# Fitting a nanobody to the Doc toxin

A phenylalanine at the end of a helix marks this site on the Doc (death on curing) toxin from Bacteroidota, with isoleucines and two glutamates nearby. Every structure and outcome here is computed, and none comes from a measurement.

Doc sequence: MAIKIFWTDFAKKELKKIFDYYKVKAGYKVSIKLITNIIESTEILIFQLDIGQKEELLLDRIQNFRYLVYKNYKIIYWYNKEKNRIEISDVFDARQNPIKIKRRK

Starting nanobody: EVQLVESGGGLVQPGGSLTLSCAASGSTSNLGPMAWYRQAPGKKRELVAGISRSGIIYYADSVKGRFTISRDNAKNSVYLQMNSLRAEDTAVYYCAVPVRGYVNEPHWGQGTLVTVSS

Backbone model:
Amino acid sequence: MAIKIFWTDFAKKELKKIFDYYKVKAGYKVSIKLITNIIESTEILIFQLDIGQKEELLLDRIQNFRYLVYKNYKIIYWYNKEKNRIEISDVFDARQNPIKIKRRK
Amino acid sequence: EVQLVESGGGLVQPGGSLTLSCAASGSTSNLGPMAWYRQAPGKKRELVAGISRSGIIYYADSVKGRFTISRDNAKNSVYLQMNSLRAEDTAVYYCAVPVRGYVNEPHWGQGTLVTVSS
Repeated sequence: MAIKIFWTDFAKKELKKIFDYYKVKAGYKVSIKLITNIIESTEILIFQLDIGQKEELLLDRIQNFRYLVYKNYKIIYWYNKEKNRIEISDVFDARQNPIKIKRRK
Repeated sequence: EVQLVESGGGLVQPGGSLTLSCAASGSTSNLGPMAWYRQAPGKKRELVAGISRSGIIYYADSVKGRFTISRDNAKNSVYLQMNSLRAEDTAVYYCAVPVRGYVNEPHWGQGTLVTVSS
């Protein structure tokens, strides 16, 4: 049974915000490398779905969110059993107030 | 199709070291993450370490601090440096790459045997 990695519209929008910020701050080349590396950091999930840590601030959500860490970013994901896929739900900058991770439903 | 050839296994004393190598050939132009698994006699195959194309690394808790994974993208190769080996590390070690469209069902090499014994 094939399981795929799916990026939600919200997670894609967060990647674009990161790209746009660093394009202005550090240039296109630096920005594209950063978002490419964030995306690639999720590839290990292909080998094992549960290698990320549980996200304690989202324990009240039915999805049972986990996260991977790349640089200052938490990459929030869960396994969608109904669609048989891993969903990347958020890319959260851990330098902000942690409670803001709850902004996404 | 990708072919994977592991090498570097052998007999080693506890506390010793080995370096495993895996070379990928065939359709390697889009080779993504690579991993090492191992299977001890009578046990299920388990993920030991993984590395993304850009070098982002995962280790199983049982090998953290003792094993180091690395890759050479120009050679389509992945390596596993194993230090401070223990009897519990005795297993056949397999190199793995993803199968397109499949998770948890990687493509495997033939494996290389590591025996840690006094």

Numbering runs sequentially along each chain, and residues are the nanobody's unless marked as Doc's. Initially, Pro33, Ala35, Tyr37, Pro98 and Pro106 surround that phenylalanine, Doc's Phe47, while CDR2 meets Doc's Glu40 and Glu43. Each mutant is built on and compared with the baseline, the best design so far.

## 1. Position 58

What does Tyr58 to Trp do in CDR2?

The mutant ranks higher and becomes the baseline. Both rings rest on Doc's Ile44 and Ile51, but the larger indole probably covers them better. Ser52 also gains a hydrogen bond to Doc's Glu40.

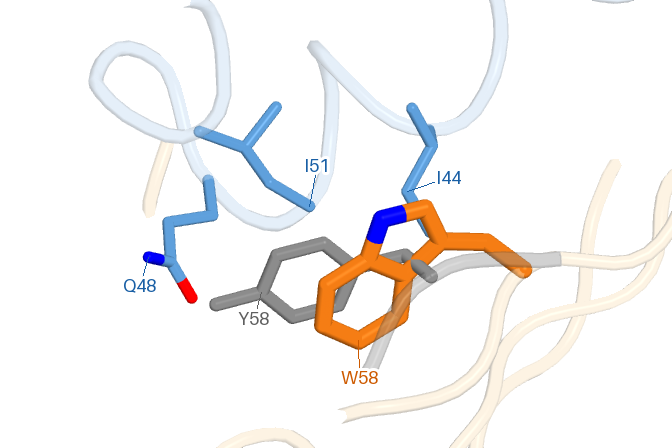
Tyr58 to Trp, old side chain gray and new orange, with Doc's Ile44, Gln48 and Ile51 in blue. Here and below, any dashes link polar atoms that lie close in one sampled model; the description keeps to bonds found in a majority of the models.

## 2. Positions 31, 33, 98 and 99

How do Leu31 to Asn and Pro33 to Ala in CDR1 fare with Pro98 to Ala and Val99 to Gly in CDR3?

They are inferior by the score. Ala33 gains a backbone hydrogen bond to Doc's Glu43, but Ala98 loses Doc's Ile46, and the nanobody shifts, giving up hydrogen bonds to Doc's Glu40. Positions 31 and 99 make no lasting contact either way. Removing prolines and adding glycine may loosen the loops.

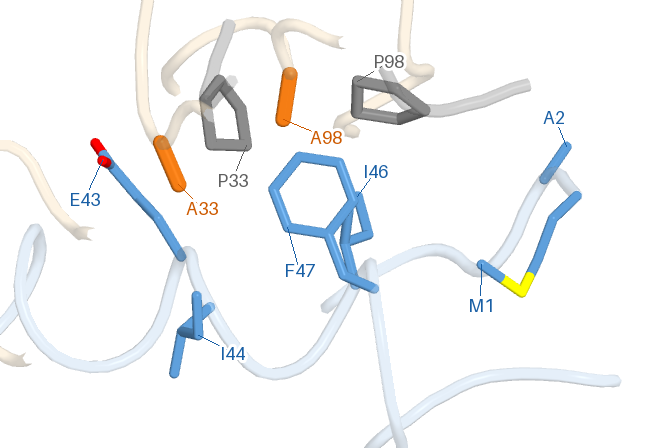
Pro33 to Ala and Pro98 to Ala near Doc's Glu43, Ile46 and Phe47.

## 3. Positions 50, 52, 53 and 56

What if CDR2 takes Gly50 to Arg, Ser52 to Phe, Arg53 to Glu and Ile56 to Leu?

The mutant ranks far lower, with no reliable placement on Doc. Phenylalanine cannot make Ser52's hydrogen bond, and Glu53 would bring negative charge toward Doc's glutamates, though no single swap can be blamed.

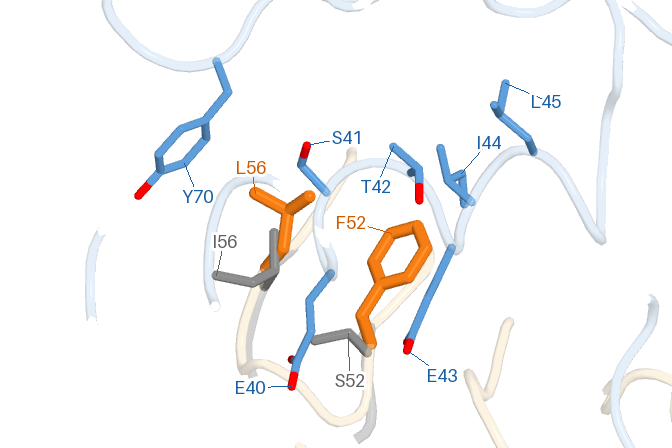
Ile56 to Leu and Ser52 to Phe, laid onto the earlier pose, near Doc's Glu40, Ser41 and Tyr70.

## 4. Position 33

How does Pro33 to Ser fare alone?

It is predicted to be harmful. Serine hydrogen-bonds to Doc's Glu43, which proline only lay against, and still touches Doc's Phe47. However, Ser54 loses its backbone bond to Doc's Glu40, which may outweigh the gain.

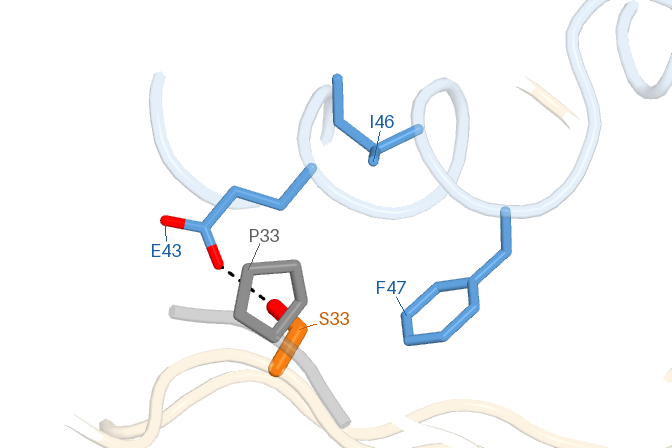
Pro33 to Ser beside Doc's Glu43, Ile46 and Phe47.

## 5. Positions 53, 56, 98 and 100

What follows from Arg53 to Lys and Ile56 to Val in CDR2, with Pro98 to Ile and Arg100 to Glu in CDR3?

This mutant is superior by the score, and all four swaps carry forward. The nanobody shifts: Val56 reaches Doc's Tyr70, Glu105 meets Doc's Ala2, and Ile98 keeps proline's partners, Doc's Ile46 and Phe47. Better nonpolar fit may offset Val103's lost contacts and Glu100's position near the like charge of Doc's Glu43.

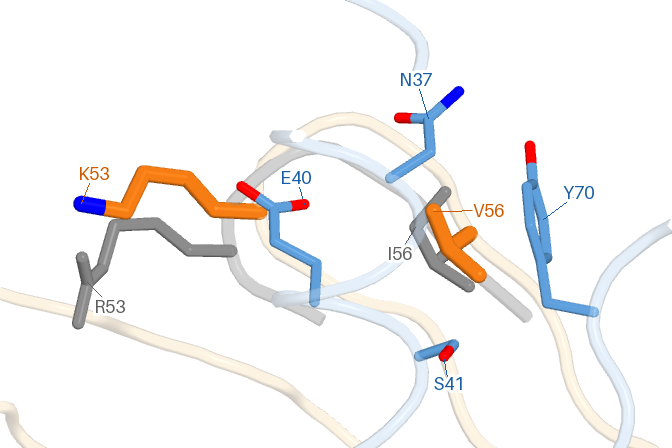
Ile56 to Val and Arg53 to Lys near Doc's Asn37, Glu40, Ser41 and Tyr70.

## 6. Position 33

What does Pro33 to Ser do on this baseline?

It ranks higher and is kept. Where proline only packed, serine bonds to Doc's Glu43 through both its side chain and its backbone, and this time Ser54 loses nothing. The shifted pose plausibly explains why the same swap has the opposite result.

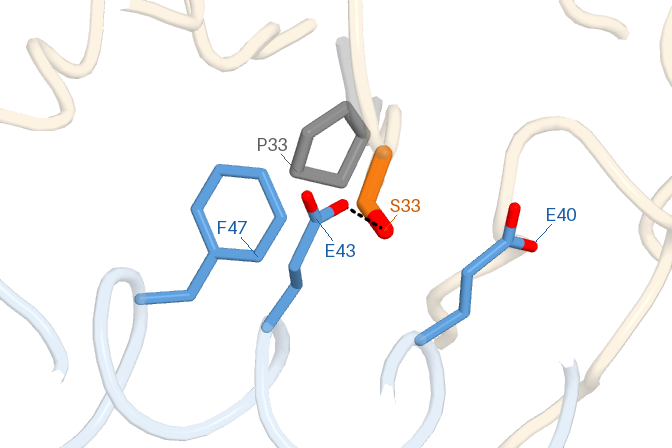
Pro33 to Ser beside Doc's Glu40, Glu43 and Phe47.

## 7. Positions 34, 52, 103 and 105

How do Met34 to Ile, Ser52 to Arg, Val103 to Gln and Glu105 to Asp, spanning all three CDRs, perform?

They are predicted to be very harmful, leaving the complex uncertain. Arginine may not fit where Ser52 meets Doc's Glu40, and polar glutamine may poorly replace Val103 against Doc's Ala2 and Ile3.

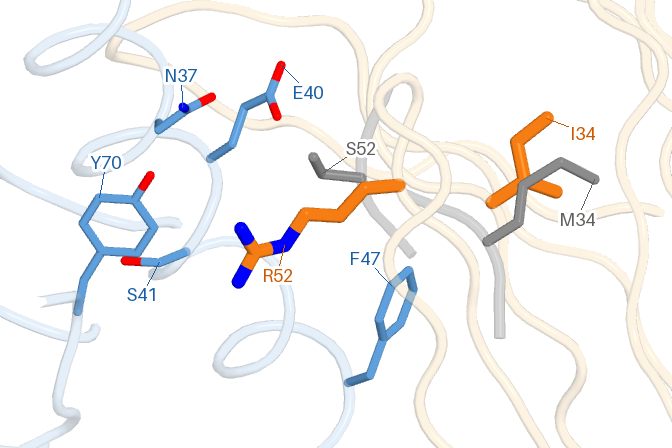
Ser52 to Arg and Met34 to Ile with Doc's Glu40 and Phe47.

## 8. Positions 103 and 106

What comes of Val103 to Asn and Pro106 to Phe in CDR3?

The pair ranks lower. Phe106 gains a backbone bond to Doc's Met1 and trades Doc's Ile46 for Phe47. Asn103, however, only grazes the strand that valine lay against, and Glu105 leaves Doc's Ala2, losses that probably matter more.

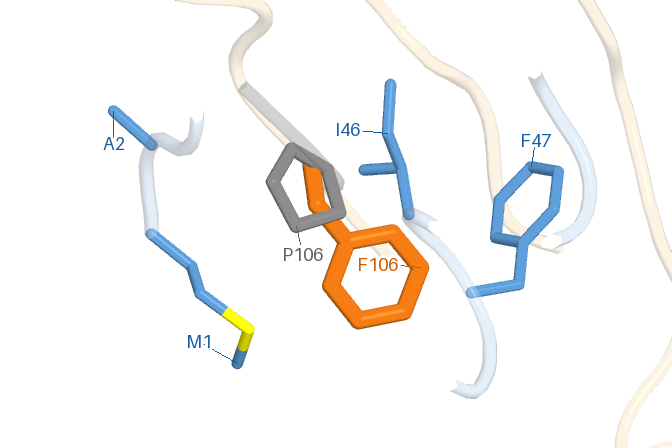
Pro106 to Phe among Doc's Met1, Ala2, Ile46 and Phe47.

## 9. Positions 54 and 58

How does CDR2 respond to Ser54 to Arg and Trp58 to Phe?

By the score, the mutant is far inferior. Arg54 replaces a hydrogen bond to Doc's Glu40 with a salt bridge, and Phe58 keeps tryptophan's partners, but Val103 and Asn104 lose contacts with Doc's Ile3. Those losses or the smaller ring may outweigh the charge pairing.

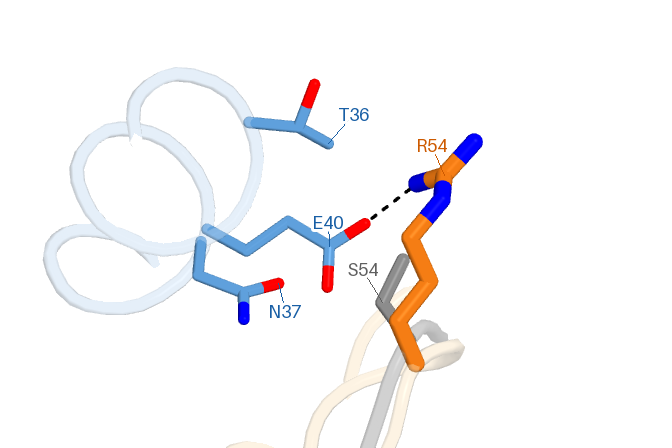
Ser54 to Arg beside Doc's Thr36, Asn37 and Glu40.

## 10. Position 33

What is the effect of Ser33 to Lys?

It ranks far lower, and no dependable pose emerges. Although lysine's charge complements Doc's Glu43, its long chain probably cannot fit where serine makes close hydrogen bonds.

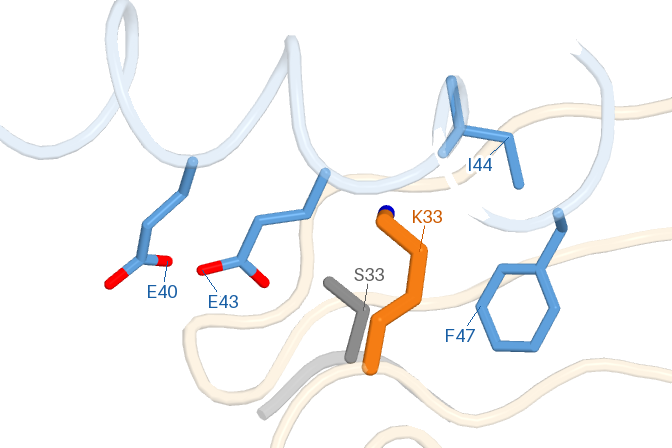
Ser33 to Lys with Doc's Glu40, Glu43, Ile44 and Phe47.

## 11. Position 58

Where does Trp58 to Tyr rank?

It ranks lower. Tyrosine still touches Doc's Ile44 and Ile51, so, as with the first mutant, the broader ring seems to suit this hydrophobic patch better.

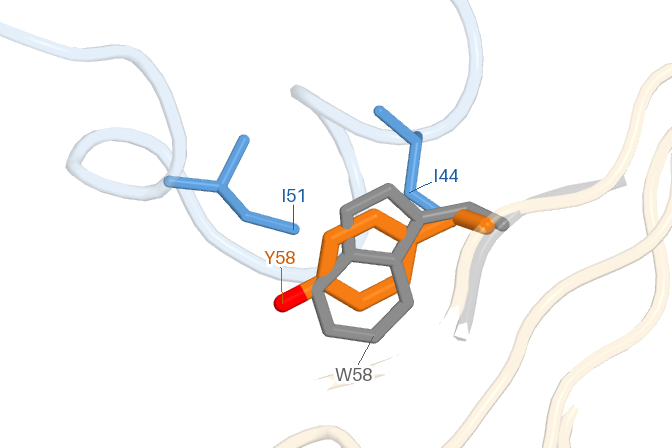
Trp58 to Tyr against Doc's Ile44 and Ile51.

## 12. Positions 33 and 52

What happens with Ser33 to Asp and Ser52 to Asn?

The swaps are predicted to be very harmful, and the nanobody cannot be placed confidently. The serines bonded to Doc's Glu43 and Glu40, respectively. Aspartate likely repels the first, while asparagine may crowd the second.

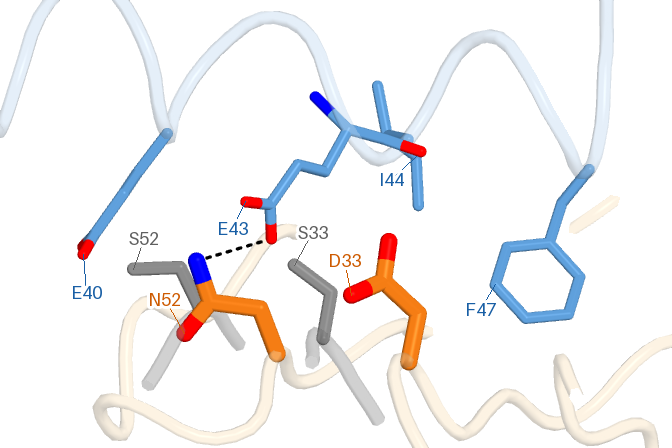
Ser33 to Asp and Ser52 to Asn near Doc's Glu40 and Glu43.

## 13. Positions 96 and 103

How do Ala96 to Leu and Val103 to Trp fare in CDR3?

They rank far lower. Leu96 still touches Doc's Phe47 and Trp103 adds Doc's Lys4, but Asn104 loses a hydrogen bond to Doc's Ile3, and Ile98 and Pro106 lose helix contacts. The added bulk may displace the loop.

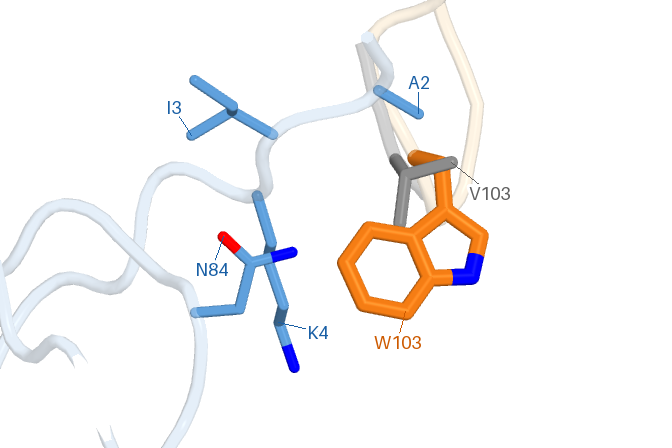
Val103 to Trp beside Doc's Ala2, Ile3 and Lys4.

## 14. Positions 58 and 106

What results from Trp58 to Leu with Pro106 to Tyr?

The mutant is far inferior by the score and has no trustworthy pose. Leucine may cover less of Doc's Ile44 and Ile51, and tyrosine may crowd proline's spot by Doc's Met1 and Ile46.

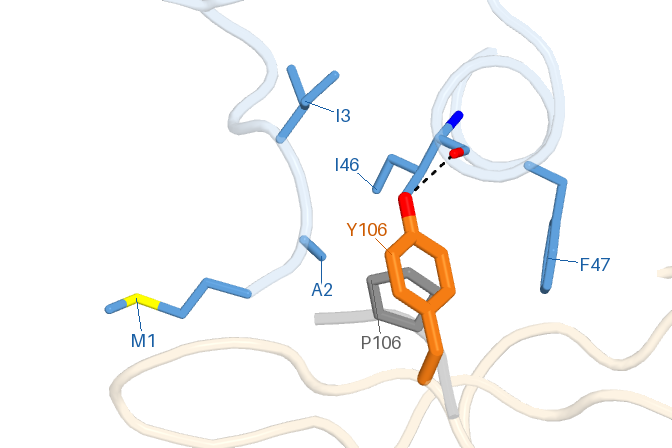
Pro106 to Tyr near Doc's Met1, Ile46 and Phe47.

## 15. Positions 33 and 52

What do Ser33 to Asn and Ser52 to Asp do?

They rank far lower, with the binding geometry unresolved. Both hydroxyls that bonded to Doc's glutamates are gone, and Asp52 would face Doc's Glu40, suggesting charge repulsion.

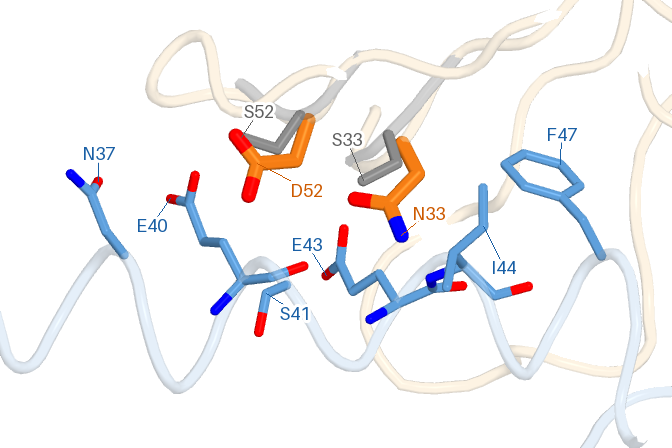
Ser33 to Asn and Ser52 to Asp, laid onto the earlier pose, near Doc's Glu40 and Glu43.

## 16. Positions 52, 54, 104 and 105

How do Ser52 to Asp, Ser54 to Thr, Asn104 to Leu and Glu105 to Pro combine?

Together they are predicted to be very harmful, yielding no convincing complex. Aspartate again would confront Doc's Glu40, which both serines bonded to. In CDR3, leucine cannot make Asn104's side-chain bond to Doc's Ile3, and proline may distort the neighboring backbone pairing.

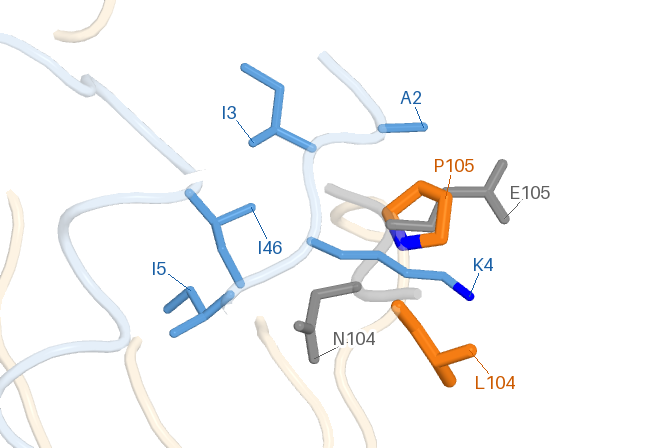
Asn104 to Leu and Glu105 to Pro with Doc's Ala2, Ile3 and Ile46.

## 17. Position 97

What does Val97 to Trp do in CDR3?

The mutant ranks lower. Either residue merely brushes Doc's Phe47, while Val103 loses Doc's Ala2 and Ile3. The cost appears indirect, perhaps through a reshaped loop.

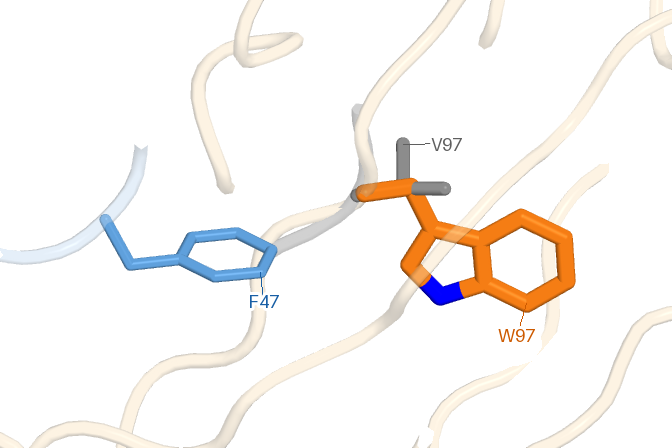
Val97 to Trp near Doc's Phe47.

## 18. Position 53

How does Lys53 to Arg fare in CDR2?

It is predicted to be harmless but ranks about level, so lysine stays. Both positive side chains only skim Doc's Glu40, which may explain the tie.

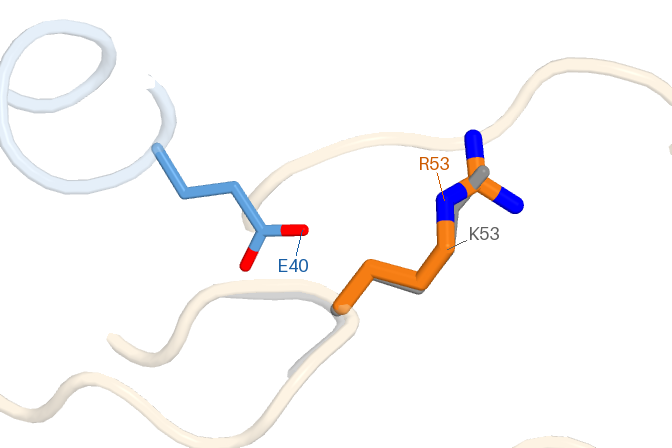
Lys53 to Arg near Doc's Glu40.

## 19. Positions 100 and 106

What comes of Glu100 to His and Pro106 to Glu in CDR3?

The pair is predicted to be helpful and is kept. His100 replaces a like-charge encounter with a hydrogen bond to Doc's Glu43. Glu106 lies against Doc's Phe47 instead of Doc's Met1 and Ile46, and Ser54 gains a bond to Doc's Asn37. Relieved repulsion is a plausible cause, but neither swap is tested alone.

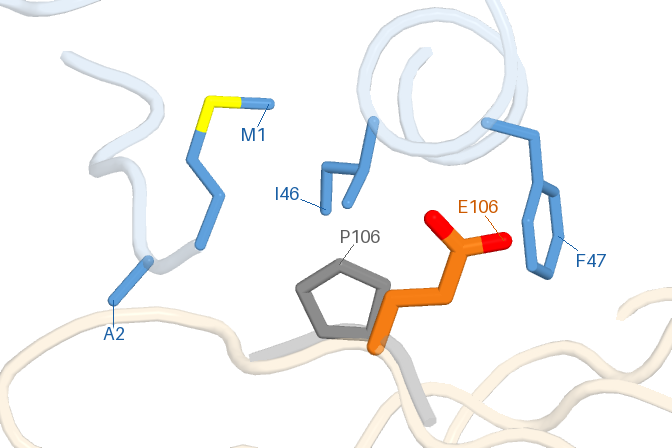
Pro106 to Glu among Doc's Met1, Ala2, Ile46 and Phe47.

## What Doc wants from a binder

Mutant 19 is the best overall and ranks far higher than the start, from which it differs by Ser33, Lys53, Val56, Trp58, Ile98, His100 and Glu106.

Final nanobody: EVQLVESGGGLVQPGGSLTLSCAASGSTSNLGSMAWYRQAPGKKRELVAGISKSGVIWYADSVKGRFTISRDNAKNSVYLQMNSLRAEDTAVYYCAVIVHGYVNEEHWGQGTLVTVSS

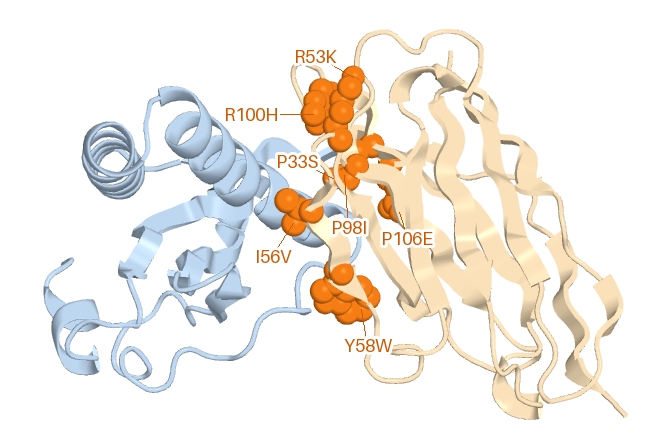
The final complex, with Doc pale blue, the nanobody pale orange and side chains that differ from the start as orange spheres.

The predictions favor close packing over Doc's hydrophobic patch. Ala35, Ile98 and the framework's Tyr37 and Leu47 surround Doc's Phe47, joined by Glu106. Tryptophan is preferred at 58 over Doc's Ile44 and Ile51, and the compact Val56 meets Doc's Tyr70.

At Doc's glutamates, they favor hydrogen-bond donors that fit closely: small Ser52 and Ser54 for Doc's Glu40, and Ser33, in this pose, with His100 for Doc's Glu43. They also favor keeping CDR3 against Doc's first strand, through nonpolar Val103 and Asn104's bonds to the backbone of Doc's Ile3.

The predictions argue against acidic residues at 33 or 52, long side chains in place of the three serines even when their charge complements Doc's, and bulk at 96, 97 or 103, although much of this evidence comes from combined swaps.